Designing a minibinder against a Nocardioides calcium-binding protein

How do you grip a surface where aspartates and arginines lie among histidines, aromatic rings and an exposed leucine? Nonpolar side chains can cover the rings and the leucine, but charged groups that lose their water generally need a polar partner in return. That is the problem posed by this site on a calcium-binding protein from Nocardioides (the sequence may be just one domain of it).

Target: MLGLVVATLVVTAGPAAARVVEGTAGNDHLDGKDSADVLRAKAGDDLLHAFPGHDRLYGGSGRDALYGGPGDDVLRGGGGRDHLSANEGNDVLHAGGNDFIDAGRNRDHVIVRRAKPGMEIHCAEGRDRLTFHGSHRGVKVIGCEKVRTVR

Starting binder: MTAEERGEHFKEALTEAGWELILLKGEKSFKELFKKAKKIEKKTGKKWYELPIYGKDKNGNIYYFVMDKNGYPIRTFTSKKEYEKFLK

All structures and outcomes here are predictions, with no affinity measurements behind them.

The 88-residue binder meets the target mainly through its first helix, its third and fourth strands, and nearby loops. Each variant is made from the working design, meaning the best so far, and compared with it. Edits always refer to binder residues.

1. Once Ile74Lys is made, the predicted interaction with the target is about the same. On strand 4, the isoleucine only grazes target Phe51 and Asn87, and the lysine similarly grazes His49 and Phe51. Binder Tyr72 picks up packing against target Asp102. Position 74 seems peripheral enough to accept either a hydrophobic or a charged side chain. The working design is unchanged.

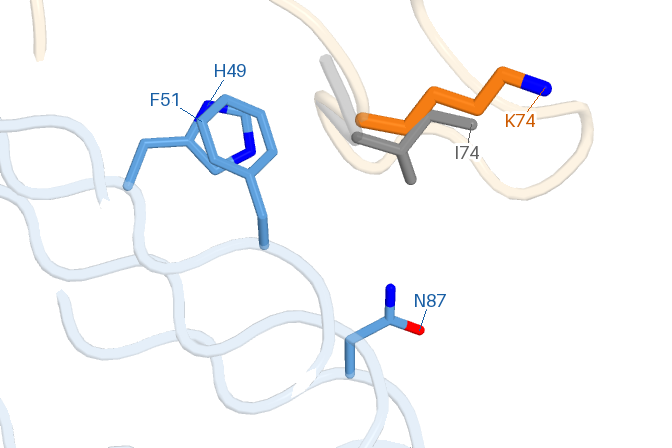
Ile74Lys near target His49, Phe51 and Asn87, with the old side chain gray, the new one orange and target residues blue. Dashes in these pictures mark polar contacts in a single prediction; some don't hold up in repeat predictions, and the text doesn't count them.

2. With Asp68His, the binder is predicted to bind less tightly. This strand 3 residue trades a glancing contact with target Asn87 for one with Glu88. Such faint contacts do not explain the loss, although the aspartate might help shape the binder's own turn. Asp68 stays.

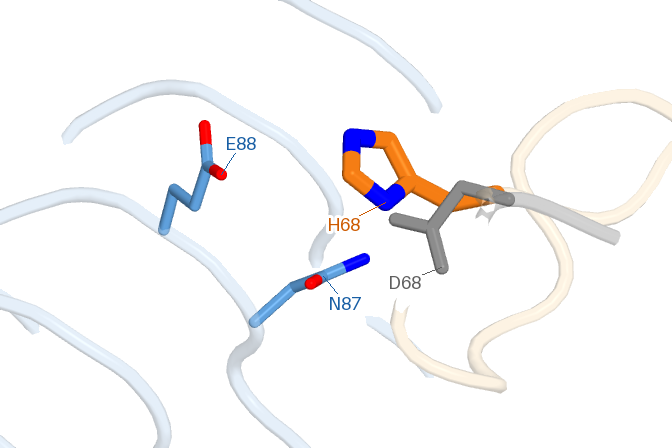
Asp68His with target Asn87 and Glu88.

3. Against the working design, Thr76Val is computed to be worse. The strand 4 threonine packs against target His29 and hydrogen-bonds to His49, whereas the valine variant cannot be placed reliably on the target. Valine is nearly the same shape but has a methyl in place of the hydroxyl, so the polar group probably matters here. Thr76 is kept.

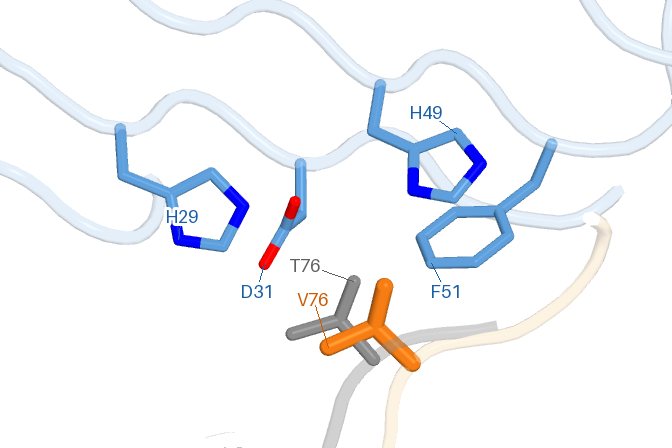
Position 76, site of Thr76Val, with target His29, Asp31, His49 and Phe51.

4. According to the calculations, Glu16Gln appears neutral. The glutamate on helix 1 forms a salt bridge with target Arg81, while the glutamine merely brushes Asp45 and Arg63. The bridge seems to add little, perhaps because water competes well for exposed charges. With nothing gained, the working design keeps Glu16.

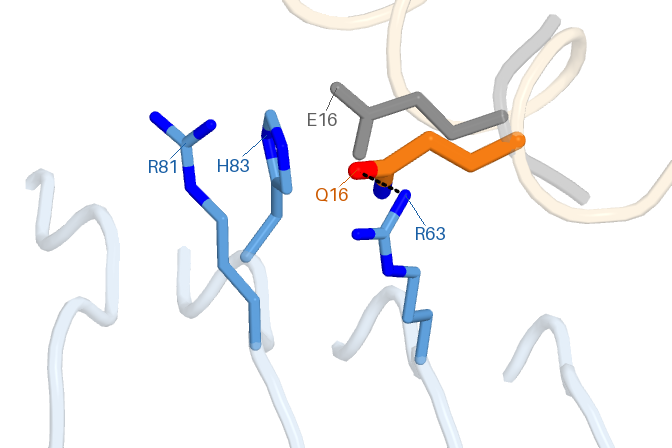
Glu16Gln with target Arg63, Arg81 and His83.

5. Once Glu12Arg is made, the modelled interaction is undermined. Glu12, also on helix 1, has no persistent target contact at this stage, yet reversing its charge leaves the binding arrangement uncertain. Target Arg81 is nearby, so repulsion is a plausible cause. The edit is dropped.

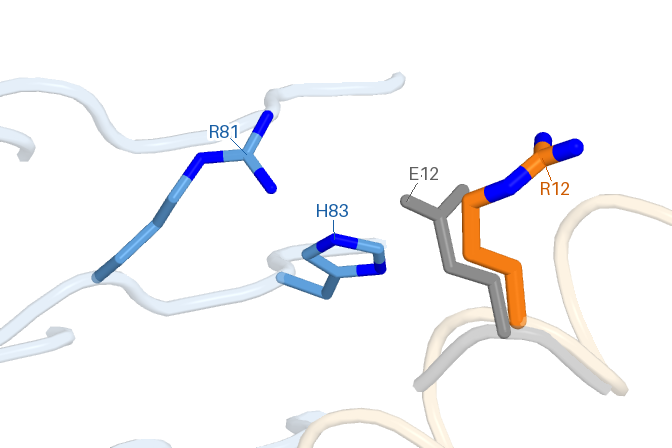
Position 12, site of Glu12Arg, with target Arg81 and His83.

6. With Phe10Tyr/Ile74Lys, the binder is expected to bind more tightly. On helix 1, Tyr10 keeps the phenylalanine's packing against target Tyr67 and adds a hydrogen bond to His49, while Lys74 only skims Phe51. Binder Phe65 loses its packing on target Leu47, and binder Thr76 loses both its packing on His29 and its bond to His49.

Since Ile74Lys alone is neutral, the tyrosine is the likely source of the gain. It appears to take over as the partner of His49 while still covering an aromatic neighbor. Both edits enter the working design.

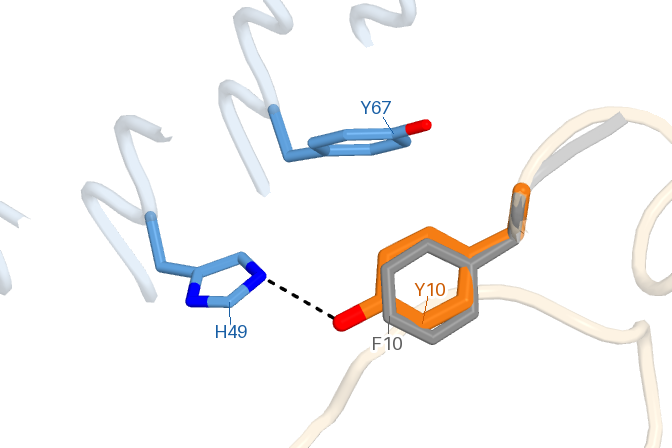
Phe10Tyr with target His49 and Tyr67.

7. Compared with this new working design, Leu21Ile is predicted to be worse. Neither side chain makes lasting contact with the target from strand 1, and the change at the interface is added packing of binder Tyr10 on target His49. That does not account for the result; the altered branching may disturb the binder's own packing. Leu21 remains.

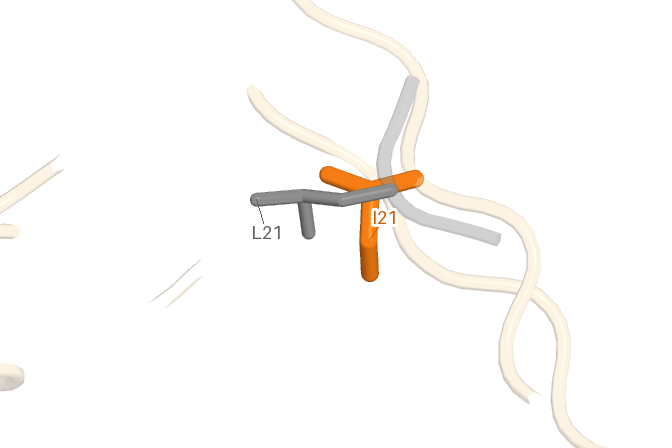
Leu21Ile, with no target residue close enough to draw.

8. In the model, Thr76His appears to compromise binding severely. The threonine now only lightly touches target His29, Asp31, His49 and Phe51. Histidine packs against His29 and Phe51 and hydrogen-bonds to Asp31, but the binder shifts on the target. The larger ring may win these contacts at the expense of the overall fit. Taken with the valine result, this suggests a spot for something small and polar, and Thr76 stays.

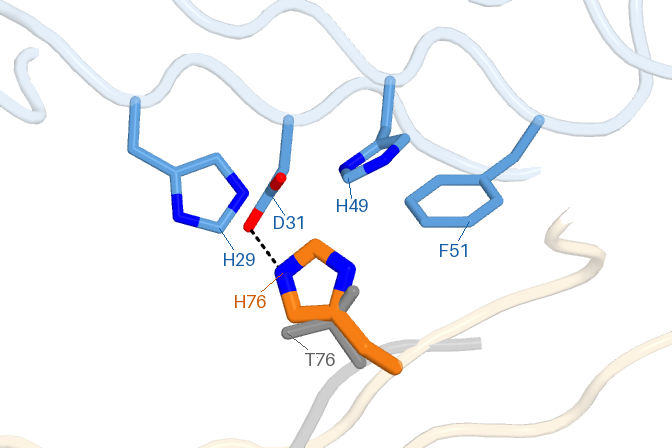
Thr76His with target His29, Asp31, His49 and Phe51.

9. Once Tyr72Trp is made, the predicted interaction weakens. In the working design, this loop tyrosine rests on target Asn87 and hydrogen-bonds to Asp102. Tryptophan spreads over Ser85, Asn87, Asp102 and Gly104, and hydrogen-bonds to Asn87 instead. Broader coverage apparently cannot make up for losing the bond to the carboxylate, so Tyr72 is retained.

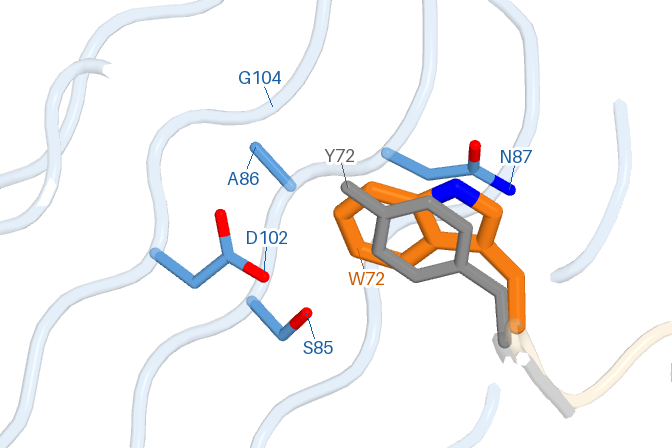
Tyr72Trp with target Ser85, Ala86, Asn87, Asp102 and Gly104.

10. With Arg75Tyr, the binder is predicted to bind far less tightly. The strand 4 arginine makes only fleeting contact with target Phe51, and the tyrosine variant finds no dependable binding position. That contact hardly explains so large a loss, but target Asp34 is close by and may favor a flexible, positive side chain. Arg75 stays.

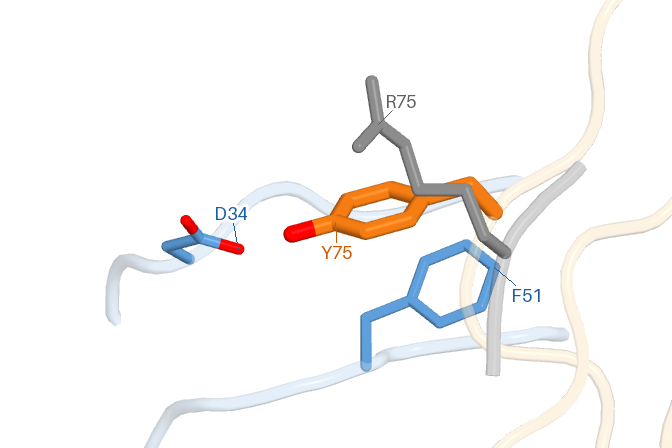
Arg75Tyr laid onto the earlier design's pose, with target Asp34 and Phe51.

11. Set beside the working design, Tyr72Phe is computed to be worse. The ring still lies against target Asn87, but the hydrogen bond to Asp102 is gone. Because only the hydroxyl is removed, this is a cleaner test than tryptophan, and it supports the idea that the bond contributes. The tyrosine is kept.

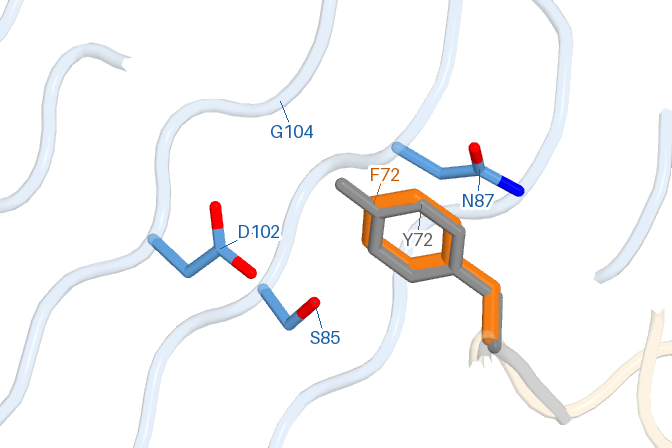
Tyr72Phe with target Ser85, Asn87, Asp102 and Gly104.

12. By prediction, Ala17Lys appears to compromise binding. The alanine on helix 1 packs against target Asp45. Lysine extends this to Asp46, Asp64 and Ala65 and hydrogen-bonds to the backbone of Arg63, while binder Ala13 loses its packing on target His83.

A positive charge looks attractive among aspartates, but no salt bridge forms. The lysine may be giving up water for too little return, or nudging the helix away. The edit is not adopted.

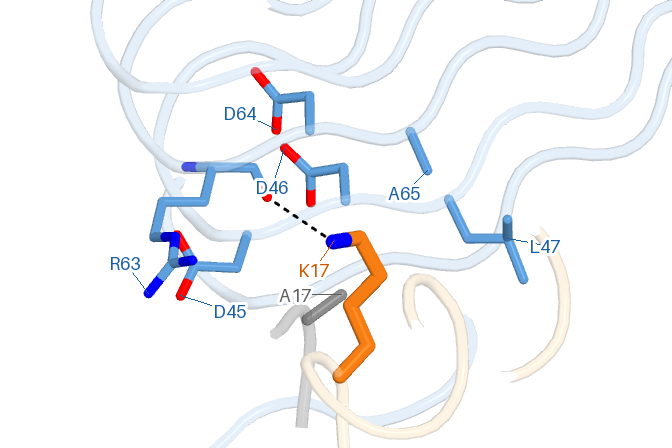
Ala17Lys with target Asp45, Asp46, Leu47, Arg63, Asp64 and Ala65.

13. Once Tyr72Asp is made, the modelled interaction is badly undermined. The tyrosine's contacts with target Asn87 and Asp102 give way to a complex that cannot be modelled with confidence. Aspartate removes the ring and brings a negative charge near Asp102, which probably explains why it fares worse than either aromatic replacement. Tyr72 remains.

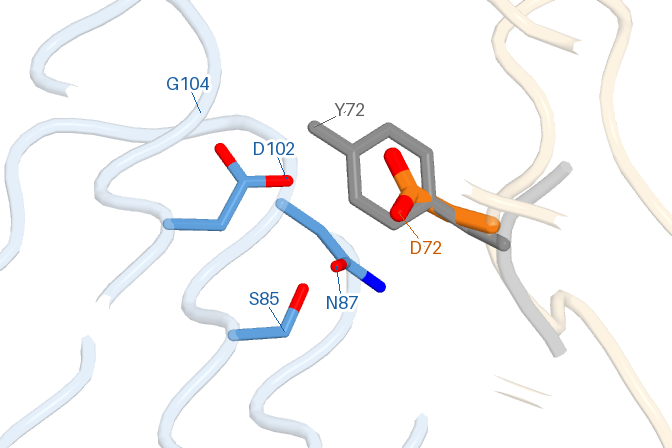
Position 72, site of Tyr72Asp, with target Ser85, Asn87, Asp102 and Gly104.

14. With Met1Trp, the binder is expected to bind much less tightly. The N-terminal methionine lies against target Phe100, Asp102 and His122, whereas the tryptophan variant has no reliable placement. A bulky, rigid indole may be unable to follow a surface that a flexible chain fits. Met1 is kept.

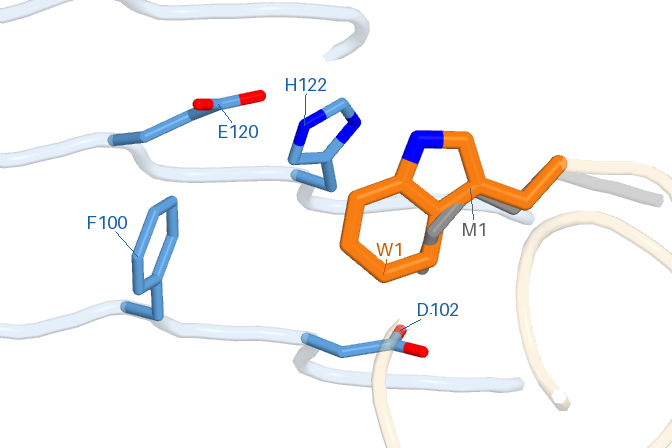
Position 1, site of Met1Trp, with target Phe100, Asp102, Glu120 and His122.

15. Relative to the working design, Ala17Asn/Lys74Leu is predicted to be worse. Asn17 exchanges the alanine's packing on target Asp45 for a hydrogen bond to the backbone of Asp46, and binder Ala13 again loses contact with target His83. Leu74 grazes target Phe51 just as the lysine does. The contacts change more around position 17, but neither edit is tested alone, so the loss cannot be assigned. Both are dropped.

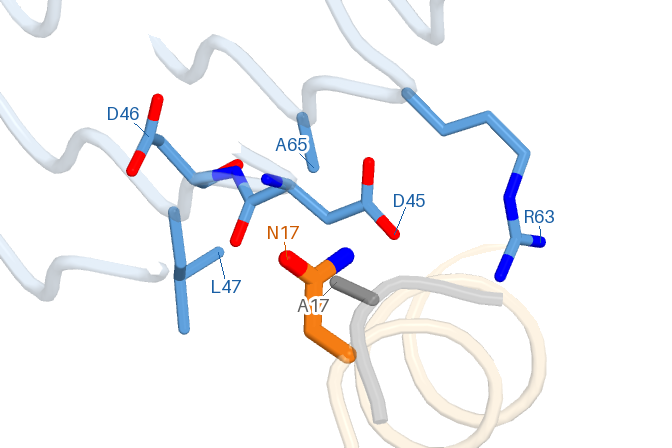
Ala17Asn with target Asp45, Asp46, Leu47, Arg63 and Ala65.

16. In the calculations, Met1Ile appears to compromise binding. Isoleucine only just reaches target Phe100, Asp102 and His122, where methionine packs against them. Since tryptophan also loses ground, hydrophobicity alone seems insufficient, and methionine's unbranched reach is the likely advantage. The working design keeps it.

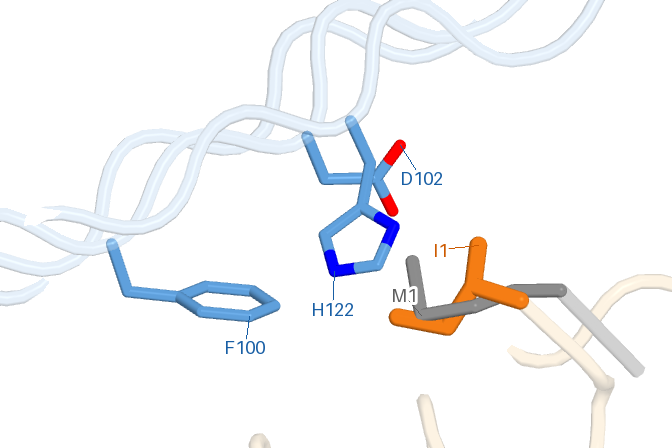
Met1Ile with target Phe100, Asp102 and His122.

17. Once Tyr83Arg is made, the predicted interaction is strengthened. This binder position is on helix 3, and neither residue holds a contact with the target, so the interface offers no explanation. An effect on the helix, or long-range attraction to the acidic target, is possible but untested. Arg83 joins the working design.

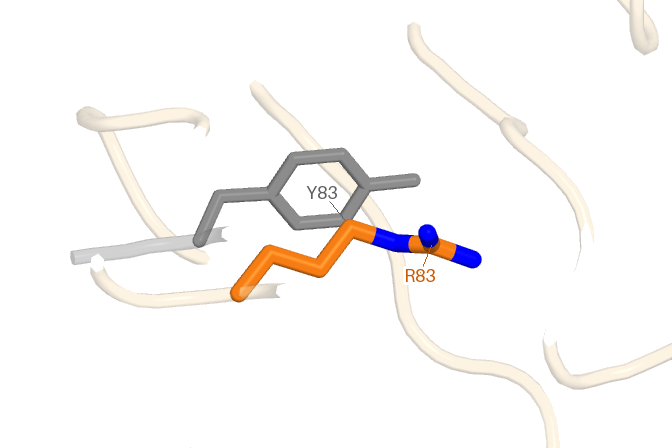
Tyr83Arg, with no target residue near enough to show.

18. With Glu12Ser/Phe65Asn, the binder is predicted to bind far less tightly. Glu12 by now forms a salt bridge with target Arg81 and packs against His83, and serine does neither. On strand 3, Phe65 brushes target His49, while asparagine makes no lasting contact. Binder Tyr72 gains packing on target Asp102, and binder Thr76 gains a hydrogen bond to Asp31 and packing on Phe51, but Met1 comes away from Asp102.

Losing the acid could matter, as could removing a ring that may support the binder's fold. The two cannot be separated here, and neither edit is carried forward.

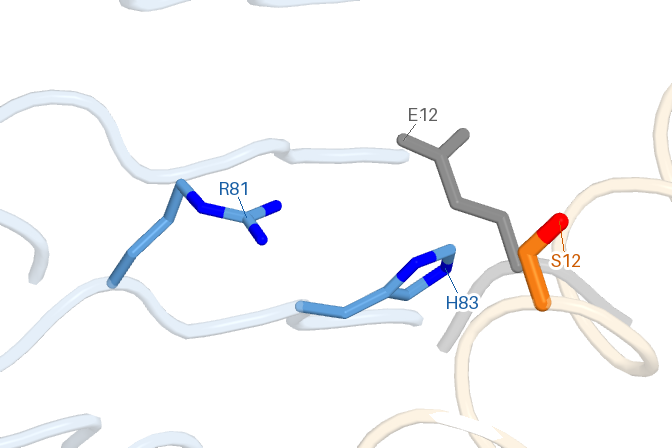
Glu12Ser with target Arg81 and His83.

19. Against the working design, Ala17Leu is computed to be better. Leucine keeps the contact with target Asp45 and adds packing on Leu47, Arg63 and Asp64. The gain comes even though binder Met1 leaves target Phe100 and binder Glu12 loses its contacts with Arg81 and His83.

Unlike lysine or asparagine, leucine packs against Leu47 and leaves binder Ala13 resting on target His83. Despite its charged surroundings, this spot seems to reward nonpolar bulk. The edit is kept.

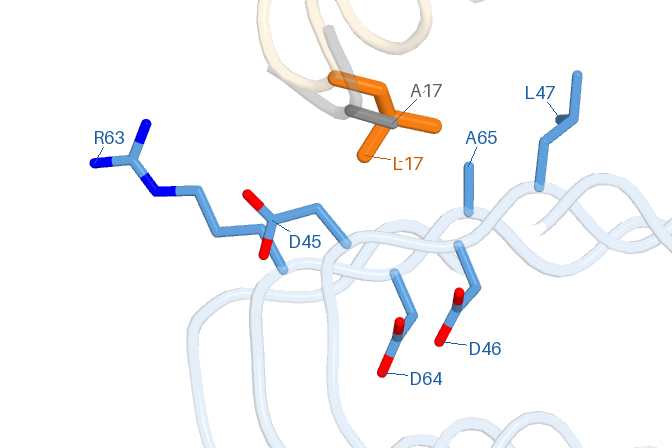
Ala17Leu with target Asp45, Asp46, Leu47, Arg63, Asp64 and Ala65.

The best design overall carries Phe10Tyr/Ala17Leu/Ile74Lys/Tyr83Arg. It is predicted to bind far better than the starting binder, and its interface is modelled with confidence.

Final binder: MTAEERGEHYKEALTELGWELILLKGEKSFKELFKKAKKIEKKTGKKWYELPIYGKDKNGNIYYFVMDKNGYPKRTFTSKKEREKFLK

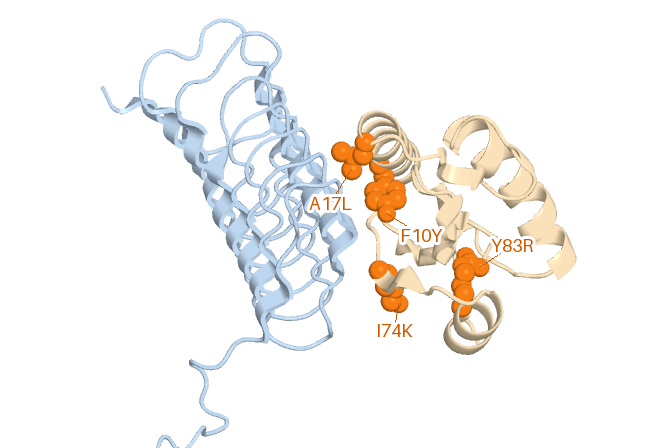
The final complex, with the target pale blue, the binder pale orange and side chains that differ from the start as orange spheres.

For this target, the predictions favor nonpolar cover over Leu47, supplied by binder Leu14, Leu17 and Trp19. They also favor tyrosines whose ring and hydroxyl both find partners: binder Tyr10 against target Tyr67 and His49, and binder Tyr72 against target Asn87 and Asp102. Binder position 1 does best with flexible methionine, position 76 with small, polar threonine, and position 75 with arginine, which forms a salt bridge to target Asp34 in the final model.

Other contacts persist but are untested by edits: binder Arg6 with target Asp102, His9 with Phe100, Ala13 with His83, Tyr63 with His29, and Pro73 with His49 and Tyr67. Binder positions 16 and 74 appear more forgiving.

The predictions argue against positive charge at binder positions 12 and 17, an acid at 72, and rings at 1, 75 and 76. They also caution against judging an edit by added contacts alone, since His76, Trp72 and Lys17 all touch more of the target yet are predicted to bind less well.